The surface this binder covers on a hydrogenase maturation protease from Chloroflexota is part helix and part loop. The helices present proline, isoleucine, leucine, threonine and tyrosine side chains along with some glutamate, while a neighbouring loop offers a phenylalanine among polar residues.

The target sequence: MKPTLIFAYGNFDREDDGVAWHIAKMLAQKYGQDFPDSPEDEVPLPGPYPHIQFDLQLFPELAEELVNYERVVFIDAHTGAVPDDLNIQELSPSFQNSPLTHHMTPQTVLEIAKTLYDAQPQALLVSVRGYQFGFSRELSAQTAELAAQAVMKIEVWLDH

The starting binder, a 73-residue miniprotein: SEEEKVIYLLKYPLKLGDEEIKKLIKELGKSDDDEEIIDKIVEQVSKRNGSSSPSKSFIKKILKYVKNYLKKQ

Modelled complex:
Amino acid sequence: MKPTLIFAYGNFDREDDGVAWHIAKMLAQKYGQDFPDSPEDEVPLPGPYPHIQFDLQLFPELAEELVNYERVVFIDAHTGAVPDDLNIQELSPSFQNSPLTHHMTPQTVLEIAKTLYDAQPQALLVSVRGYQFGFSRELSAQTAELAAQAVMKIEVWLDH
Amino acid sequence: SEEEKVIYLLKYPLKLGDEEIKKLIKELGKSDDDEEIIDKIVEQVSKRNGSSSPSKSFIKKILKYVKNYLKKQ
């Protein structure tokens, strides 16, 4: 497999906002990799590709890590901001133009990687609709079904 | 634009305010041998941000990018 990073982010304690964790764990199982039981646990040393990480949110230093990869898959949740419940798109580098968001976008991480490191991995965003956001580490039934579909779509993309 | 990229990198990843950005740009613009100046500013930014600071290597990468932009002006 090409040097590939899977970077999943969200709040594991907030029900469907943790969907990216569940997808990352299922992908780790499918690729025969160890994965922690919770985000608080120690992450094993990297093995074969894909490398799989989880964090609460994106951060700009991730751009430095992208130098090591030919491909990256970003996985998060959305609340219905886009029409597709399972939103999958290839991304291009771009800086944020909106002052209303203080959160880093995947496109901004890609732009920092291009600007500072001349690194342009092929990038996919997989954004899964959440429906319930209570204090829980479980997914709603609807989001769990979307998560299973997301895993298959990611595998197909990685197989190319 | 290149100017917008420079301002973004200083303001958001490095968390600098407008006055700090002005001082940093002035200091970076003064020297042909910028390694000592860059390392000094790396320590200042790191100390200013404390435990939430970006890594020193990442700060340094941004400062080198900004210095190269200033040379082209």

All structures and effects on binding described here come from computational prediction, and none from an experiment.

At the start, the binder's helix 1 lays Lys5, Tyr8, Leu9 and Pro13 against the target, with a salt bridge from Lys5 to the target's Glu111. A binder loop contributes Pro54, and helix 4 adds Phe58, Lys61 and Tyr65. Each round makes one substitution in the working design, the best version so far, and is judged against it.

What happens when the binder's Leu14 is changed to Phe? The design is inferior by the score. Neither side chain makes steady contact with the target from this spot in helix 1. The hydrogen bond from the binder's Tyr8 to the target's Gln96 disappears, so the larger ring may act indirectly, though the contacts leave the cause open.

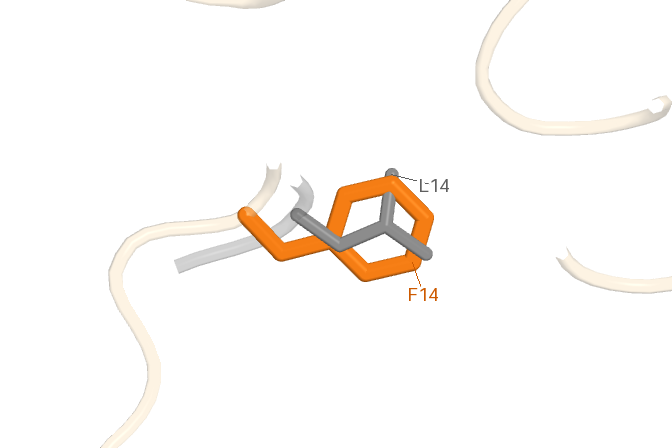
Leu14 to Phe, with the old side chain gray and the new one orange; target residues, blue in the close-ups, are too distant to appear here. The close-ups each come from a single predicted structure, whose polar contacts are dashed; some don't hold up in repeat predictions, and the text doesn't count them.

How does Lys61 to Tyr fare in helix 4? The score is about level, so Lys stays. Lysine lies against the target's Leu116 and Tyr117, whereas tyrosine keeps only Tyr117, and the binder's Leu9 also loses Leu116. Those losses carry no evident cost.

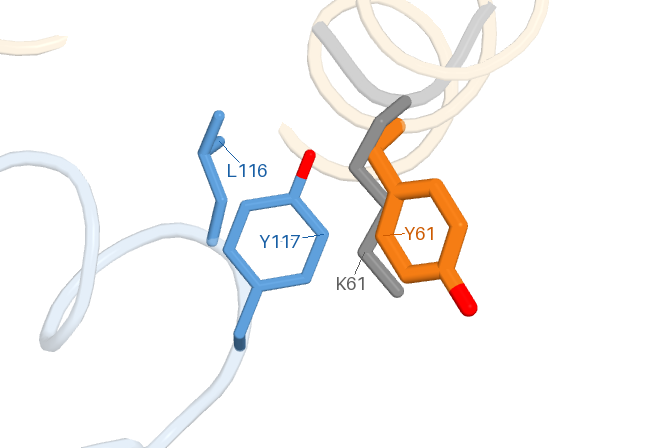
Lys61 to Tyr, beside the target's Leu116 and Tyr117.

What does Phe58 to Tyr do? By the score, the result is far inferior. Phenylalanine nestles among the target's Pro60, Glu61, Ile112, Leu116 and Tyr117. Tyrosine keeps Glu61 and hydrogen-bonds to the backbone of Pro60, but loses the other three, and the Tyr8 hydrogen bond goes too. Accommodating the hydroxyl probably draws the ring away from its hydrophobic partners.

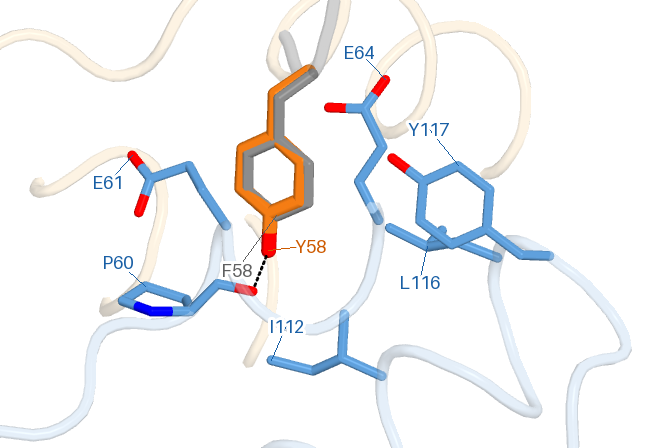
Phe58 to Tyr, with the target's Pro60, Glu61, Ile112, Leu116 and Tyr117.

And Pro54 to Phe, in the binder's loop? The two designs are roughly equal by the score, and Pro is retained. Either residue rests against the target's Glu61, so the ring finds no new partner. Tyr8 again loses its hydrogen bond, this time without a penalty, which suggests that bond matters little.

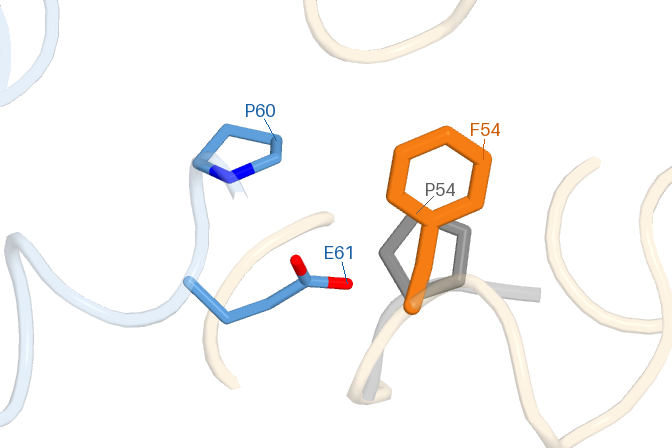
Pro54 to Phe, near the target's Pro60 and Glu61.

What comes of Tyr65 to Asp? This variant is far inferior by the score. Tyrosine in helix 4 covers the target's Thr115 and Leu116, but with aspartate the prediction cannot place the binder reliably. A short, charged side chain is presumably poor cover for a leucine and a threonine's methyl group.

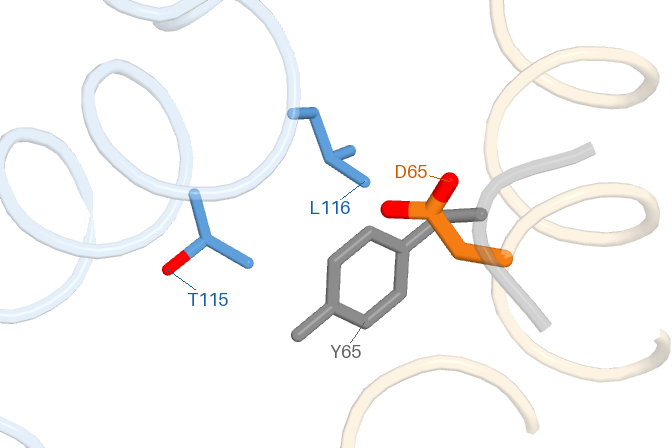
Tyr65 to Asp, with the target's Thr115 and Leu116.

How does the design respond to Phe58 to Trp? The score marks it as far inferior. Tryptophan touches the same target residues as phenylalanine, yet the binder's Pro54 leaves the target's Glu61 and Tyr8 loses its hydrogen bond. The double ring may be too bulky to sit there without shifting the binder. Keeping the same neighbours does not guarantee an equally good fit.

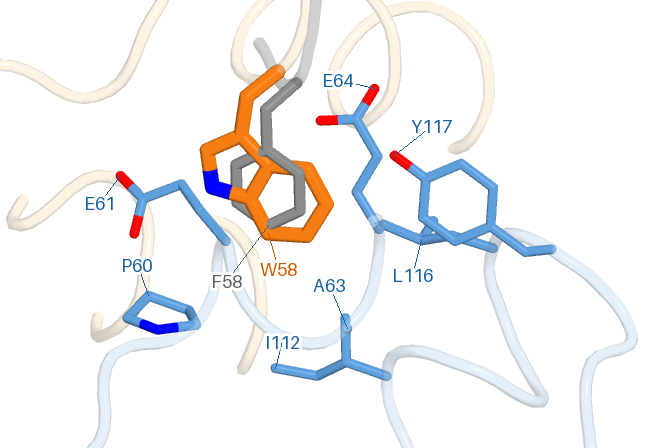
Phe58 to Trp, among the target's Pro60, Glu61, Ile112, Leu116 and Tyr117.

What about Phe58 to Glu? It comes out far inferior by the score. The ring's well-defined seat gives way to an uncertain placement of the whole binder. A carboxylate is costly to bury among hydrophobic residues, and the target's Glu61 may repel it as well.

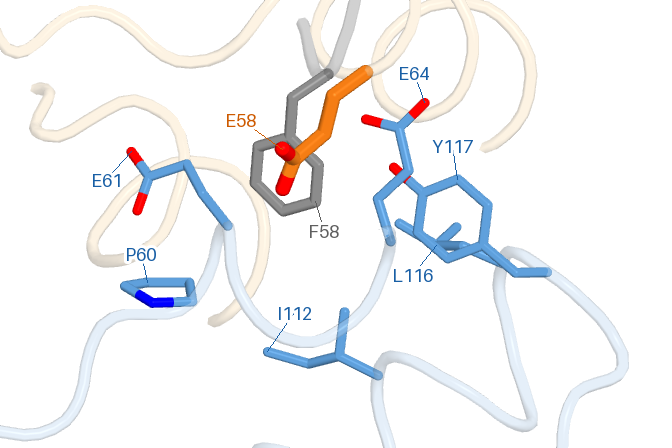
Phe58 to Glu, with the target's Pro60, Glu61, Glu64, Ile112, Leu116 and Tyr117.

Where does Phe58 to Met leave the design? It is inferior by the score, though less severely. Methionine holds the target's Pro60 and Glu61 but misses Ile112, Leu116 and Tyr117. The binder's Leu9 also loses Ile112, and its Pro54 loses Glu61. A flexible hydrophobic chain seems to have suitable chemistry without the shape to fill the site.

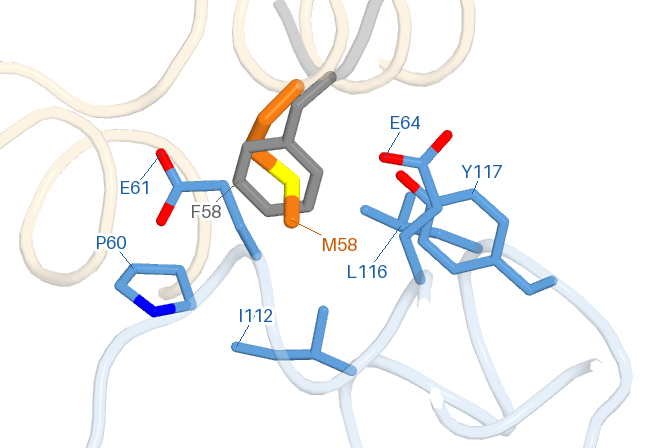
Phe58 to Met, near the target's Pro60, Glu61, Ile112, Leu116 and Tyr117.

What is the effect of Tyr65 to Leu? The design proves far inferior by the score. Leucine keeps the target's Leu116 but not Thr115, while the binder's Leu9 loses Leu116 and the Tyr8 hydrogen bond breaks. Being hydrophobic is apparently insufficient here, and the reach of a flat ring may matter.

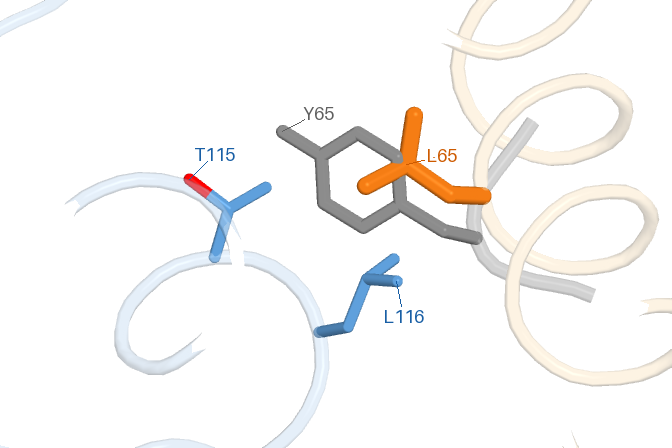
Tyr65 to Leu, beside the target's Thr115 and Leu116.

What follows from Tyr8 to Asn, in helix 1? The result is superior by the score and becomes the working design. Tyrosine touches the target's Phe95 and Thr108 and hydrogen-bonds to Gln96, while asparagine keeps only Phe95. Around it the contacts rearrange: the binder's Leu9 gains Phe95 and Thr115, and its Tyr12 gains Phe95. In exchange, Lys5 gives up Phe95, Leu9 gives up Ile112, and Pro54 gives up Glu61. The smaller side chain plausibly lets helix 1 settle better around the target's phenylalanine.

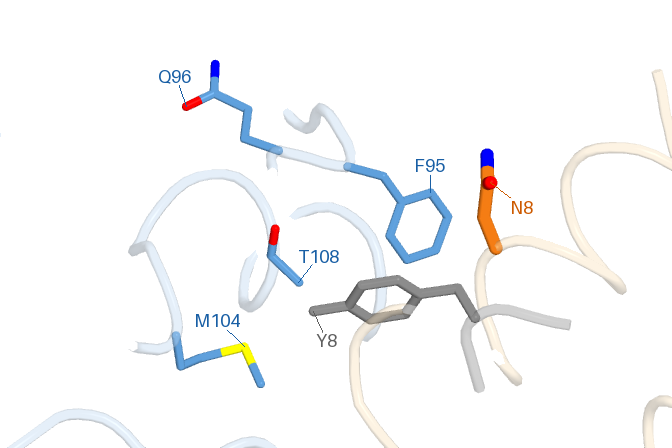
Tyr8 to Asn, with the target's Phe95, Gln96, Met104 and Thr108.

With Asn8 in place, how does Phe58 to Tyr perform? It is again far inferior by the score. Phenylalanine here meets the target's Pro60, Glu61, Ile112 and Leu116, whereas the tyrosine variant has no dependable modelled position on the target. The hydroxyl appears unwelcome with either arrangement of helix 1.

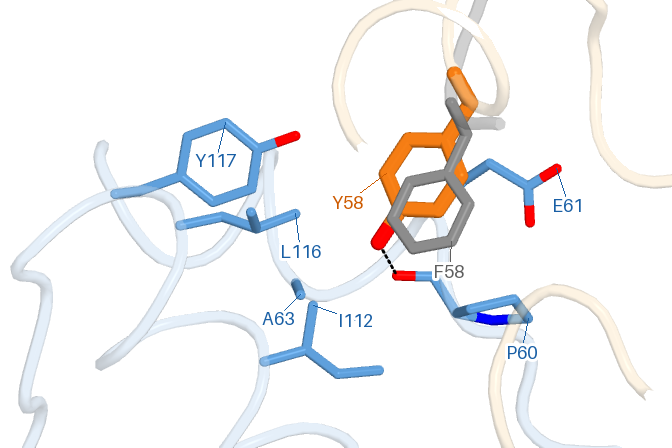
Phe58 to Tyr in the Asn8 design, with the target's Pro60, Glu61, Ile112, Leu116 and Tyr117.

And Pro54 to Phe in this setting? Now the substitution is far inferior by the score. Proline leans on the target's Pro60 in the working design, but phenylalanine only grazes Glu61. A new hydrogen bond from the binder's Tyr12 to the backbone of the target's Asn97 does not compensate. Since the same swap was neutral earlier, the repositioned binder may depend more on the proline's compact shape.

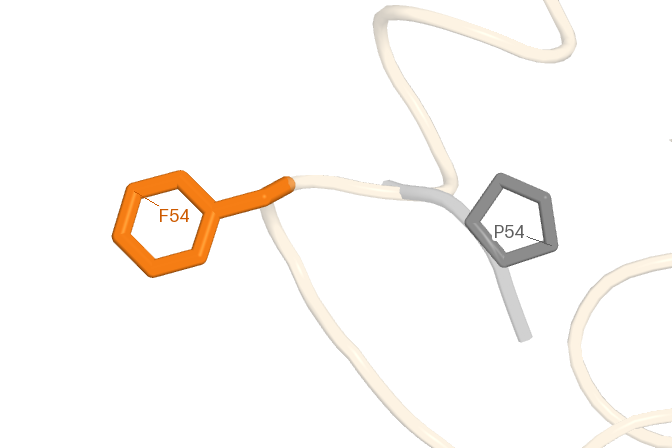
Pro54 to Phe, with the old binder overlaid on the new pose and no target residue near enough to show.

How does Lys5 to Pro turn out? The score rates it inferior. Lysine now lies against the target's Thr115, and proline trades that for a faint brush with Phe95. The binder's Ser55 loses the target's Glu61, although its Lys61 gains a salt bridge to the target's Glu64. Proline lacks a backbone amide hydrogen and may distort helix 1.

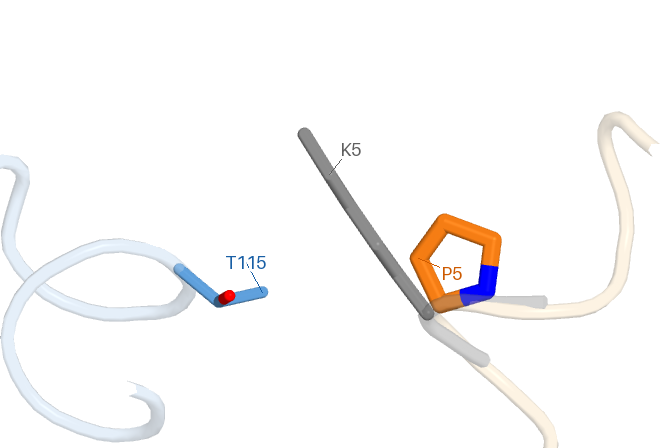
Lys5 to Pro, next to the target's Thr115.

What does reversing a charge with Lys61 to Glu do? The score is essentially unchanged, and Lys remains. Lysine rests against the target's Tyr117, which glutamate scarcely reaches. Together with the tyrosine result, this suggests that neither charge nor close contact is critical at this binder position.

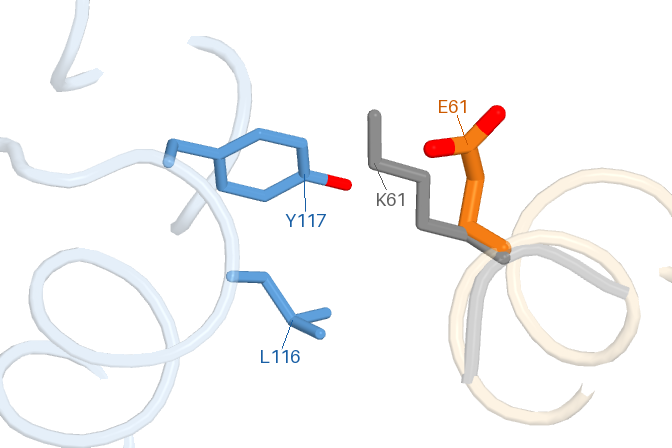
Lys61 to Glu, with the target's Leu116 and Tyr117.

What about Leu9 to Ile? It roughly ties by the score, so Leu stays. Isoleucine keeps leucine's contacts with the target's Phe95, Thr115 and Leu116 and adds Ile112, while the binder's Ser55 loses the target's Glu61. Either branched hydrocarbon seems to suit this largely nonpolar patch.

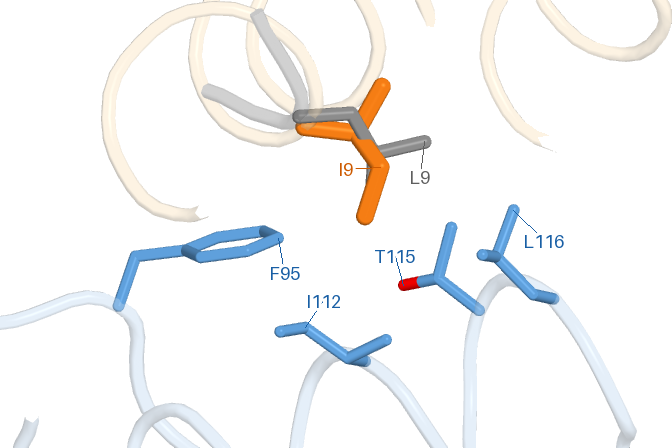
Leu9 to Ile, among the target's Phe95, Ile112, Thr115 and Leu116.

How does Tyr65 to Trp compare? By the score it is inferior. Both rings cover the target's Thr115 and Leu116, and the binder's Lys61 even gains a salt bridge to the target's Glu64, so the contacts do not explain the decline. It is milder than with Asp or Leu, consistent with a preference for an aromatic ring of tyrosine's size.

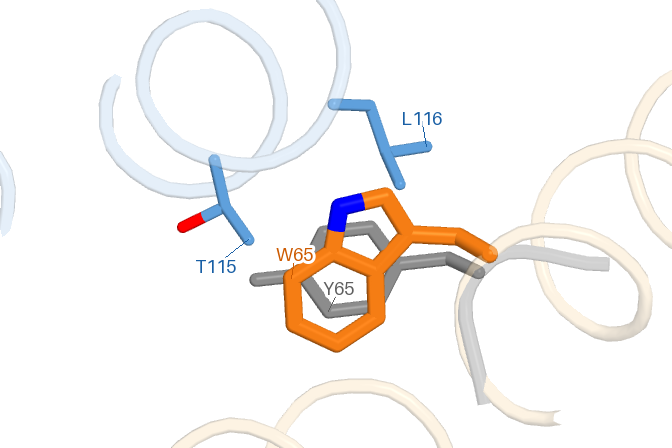
Tyr65 to Trp, beside the target's Thr115 and Leu116.

What does Ser55 to Pro do in the binder's loop? This design is superior by the score and is carried forward. Serine touches the target's Glu61 and hydrogen-bonds to it through the backbone. Proline keeps the contact without the bond. The binder's Lys61 regains the target's Leu116, and its Pro54 slips off Pro60. Proline restricts the backbone, so it may hold the loop in a shape that presents helix 4 well.

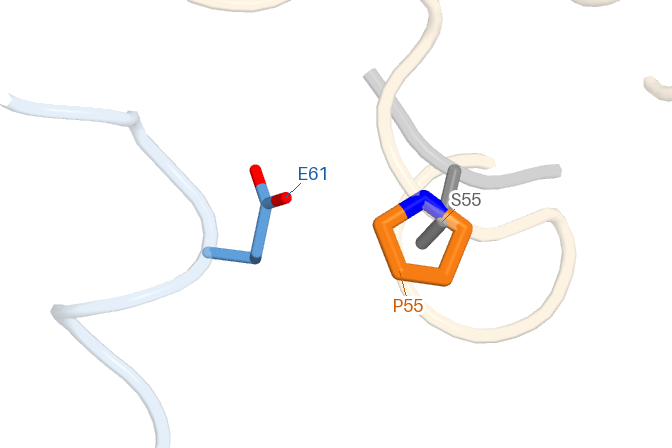
Ser55 to Pro, next to the target's Glu61.

With Pro55 alongside, what does Pro54 to Phe do? The outcome is far inferior by the score. Pro54 only skims the target's Pro60 and Glu61, and phenylalanine makes firmer contact with Pro60, so the contacts do not account for the drop. In the designs carrying Asn8, this proline may matter mainly for the loop's shape.

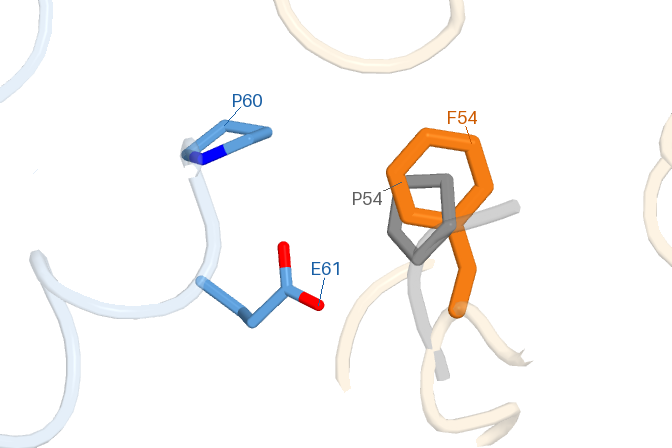
Pro54 to Phe in the Pro55 design, near the target's Pro60 and Glu61.

The best design overall carries Tyr8 to Asn and Ser55 to Pro. It is far superior to the start by the score, and its interface is predicted with confidence.

Its sequence: SEEEKVINLLKYPLKLGDEEIKKLIKELGKSDDDEEIIDKIVEQVSKRNGSSSPPKSFIKKILKYVKNYLKKQ

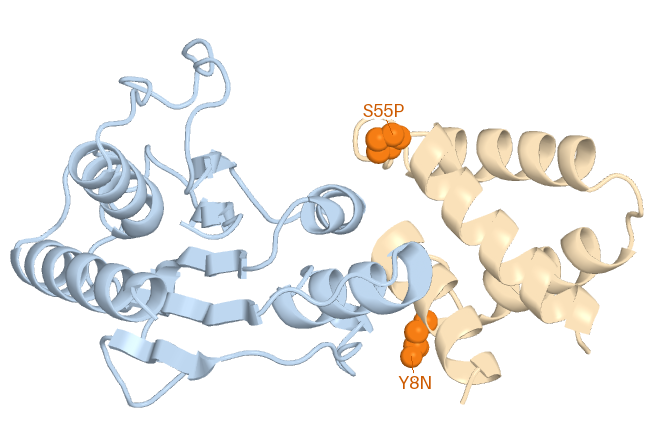
The final complex, with the target pale blue, the binder pale orange and the substituted side chains as orange spheres.

On this target, the predictions favor a binder anchored by two aromatic residues in helix 4. Position 58 wants phenylalanine, seated against the target's Pro60, Glu61 and Ile112. Position 65 does best with tyrosine across the target's Thr115 and Leu116. Between them, position 61 accepts Lys, Tyr or Glu.

In helix 1, they favor Asn over Tyr at position 8 and either Leu or Ile at 9, with both positions meeting the target's Phe95. The binder's Tyr12 joins them there and hydrogen-bonds to the backbone of the target's Gln96, while its Lys11 meets Pro99 and its Pro13 meets Pro60 and Ile112, though those three binder positions are untested. In the binder's loop, prolines at 54 and 55 are preferred.

The predictions argue against a hydroxyl, extra bulk or a flexible chain at binder position 58, an acid at 58 or 65, and Leu or Trp at 65. They also disfavor Pro at 5, Phe at 14 and, once Asn8 is present, Phe at 54. Both improvements give up a hydrogen bond, so overall fit appears to count for more here than any single polar contact.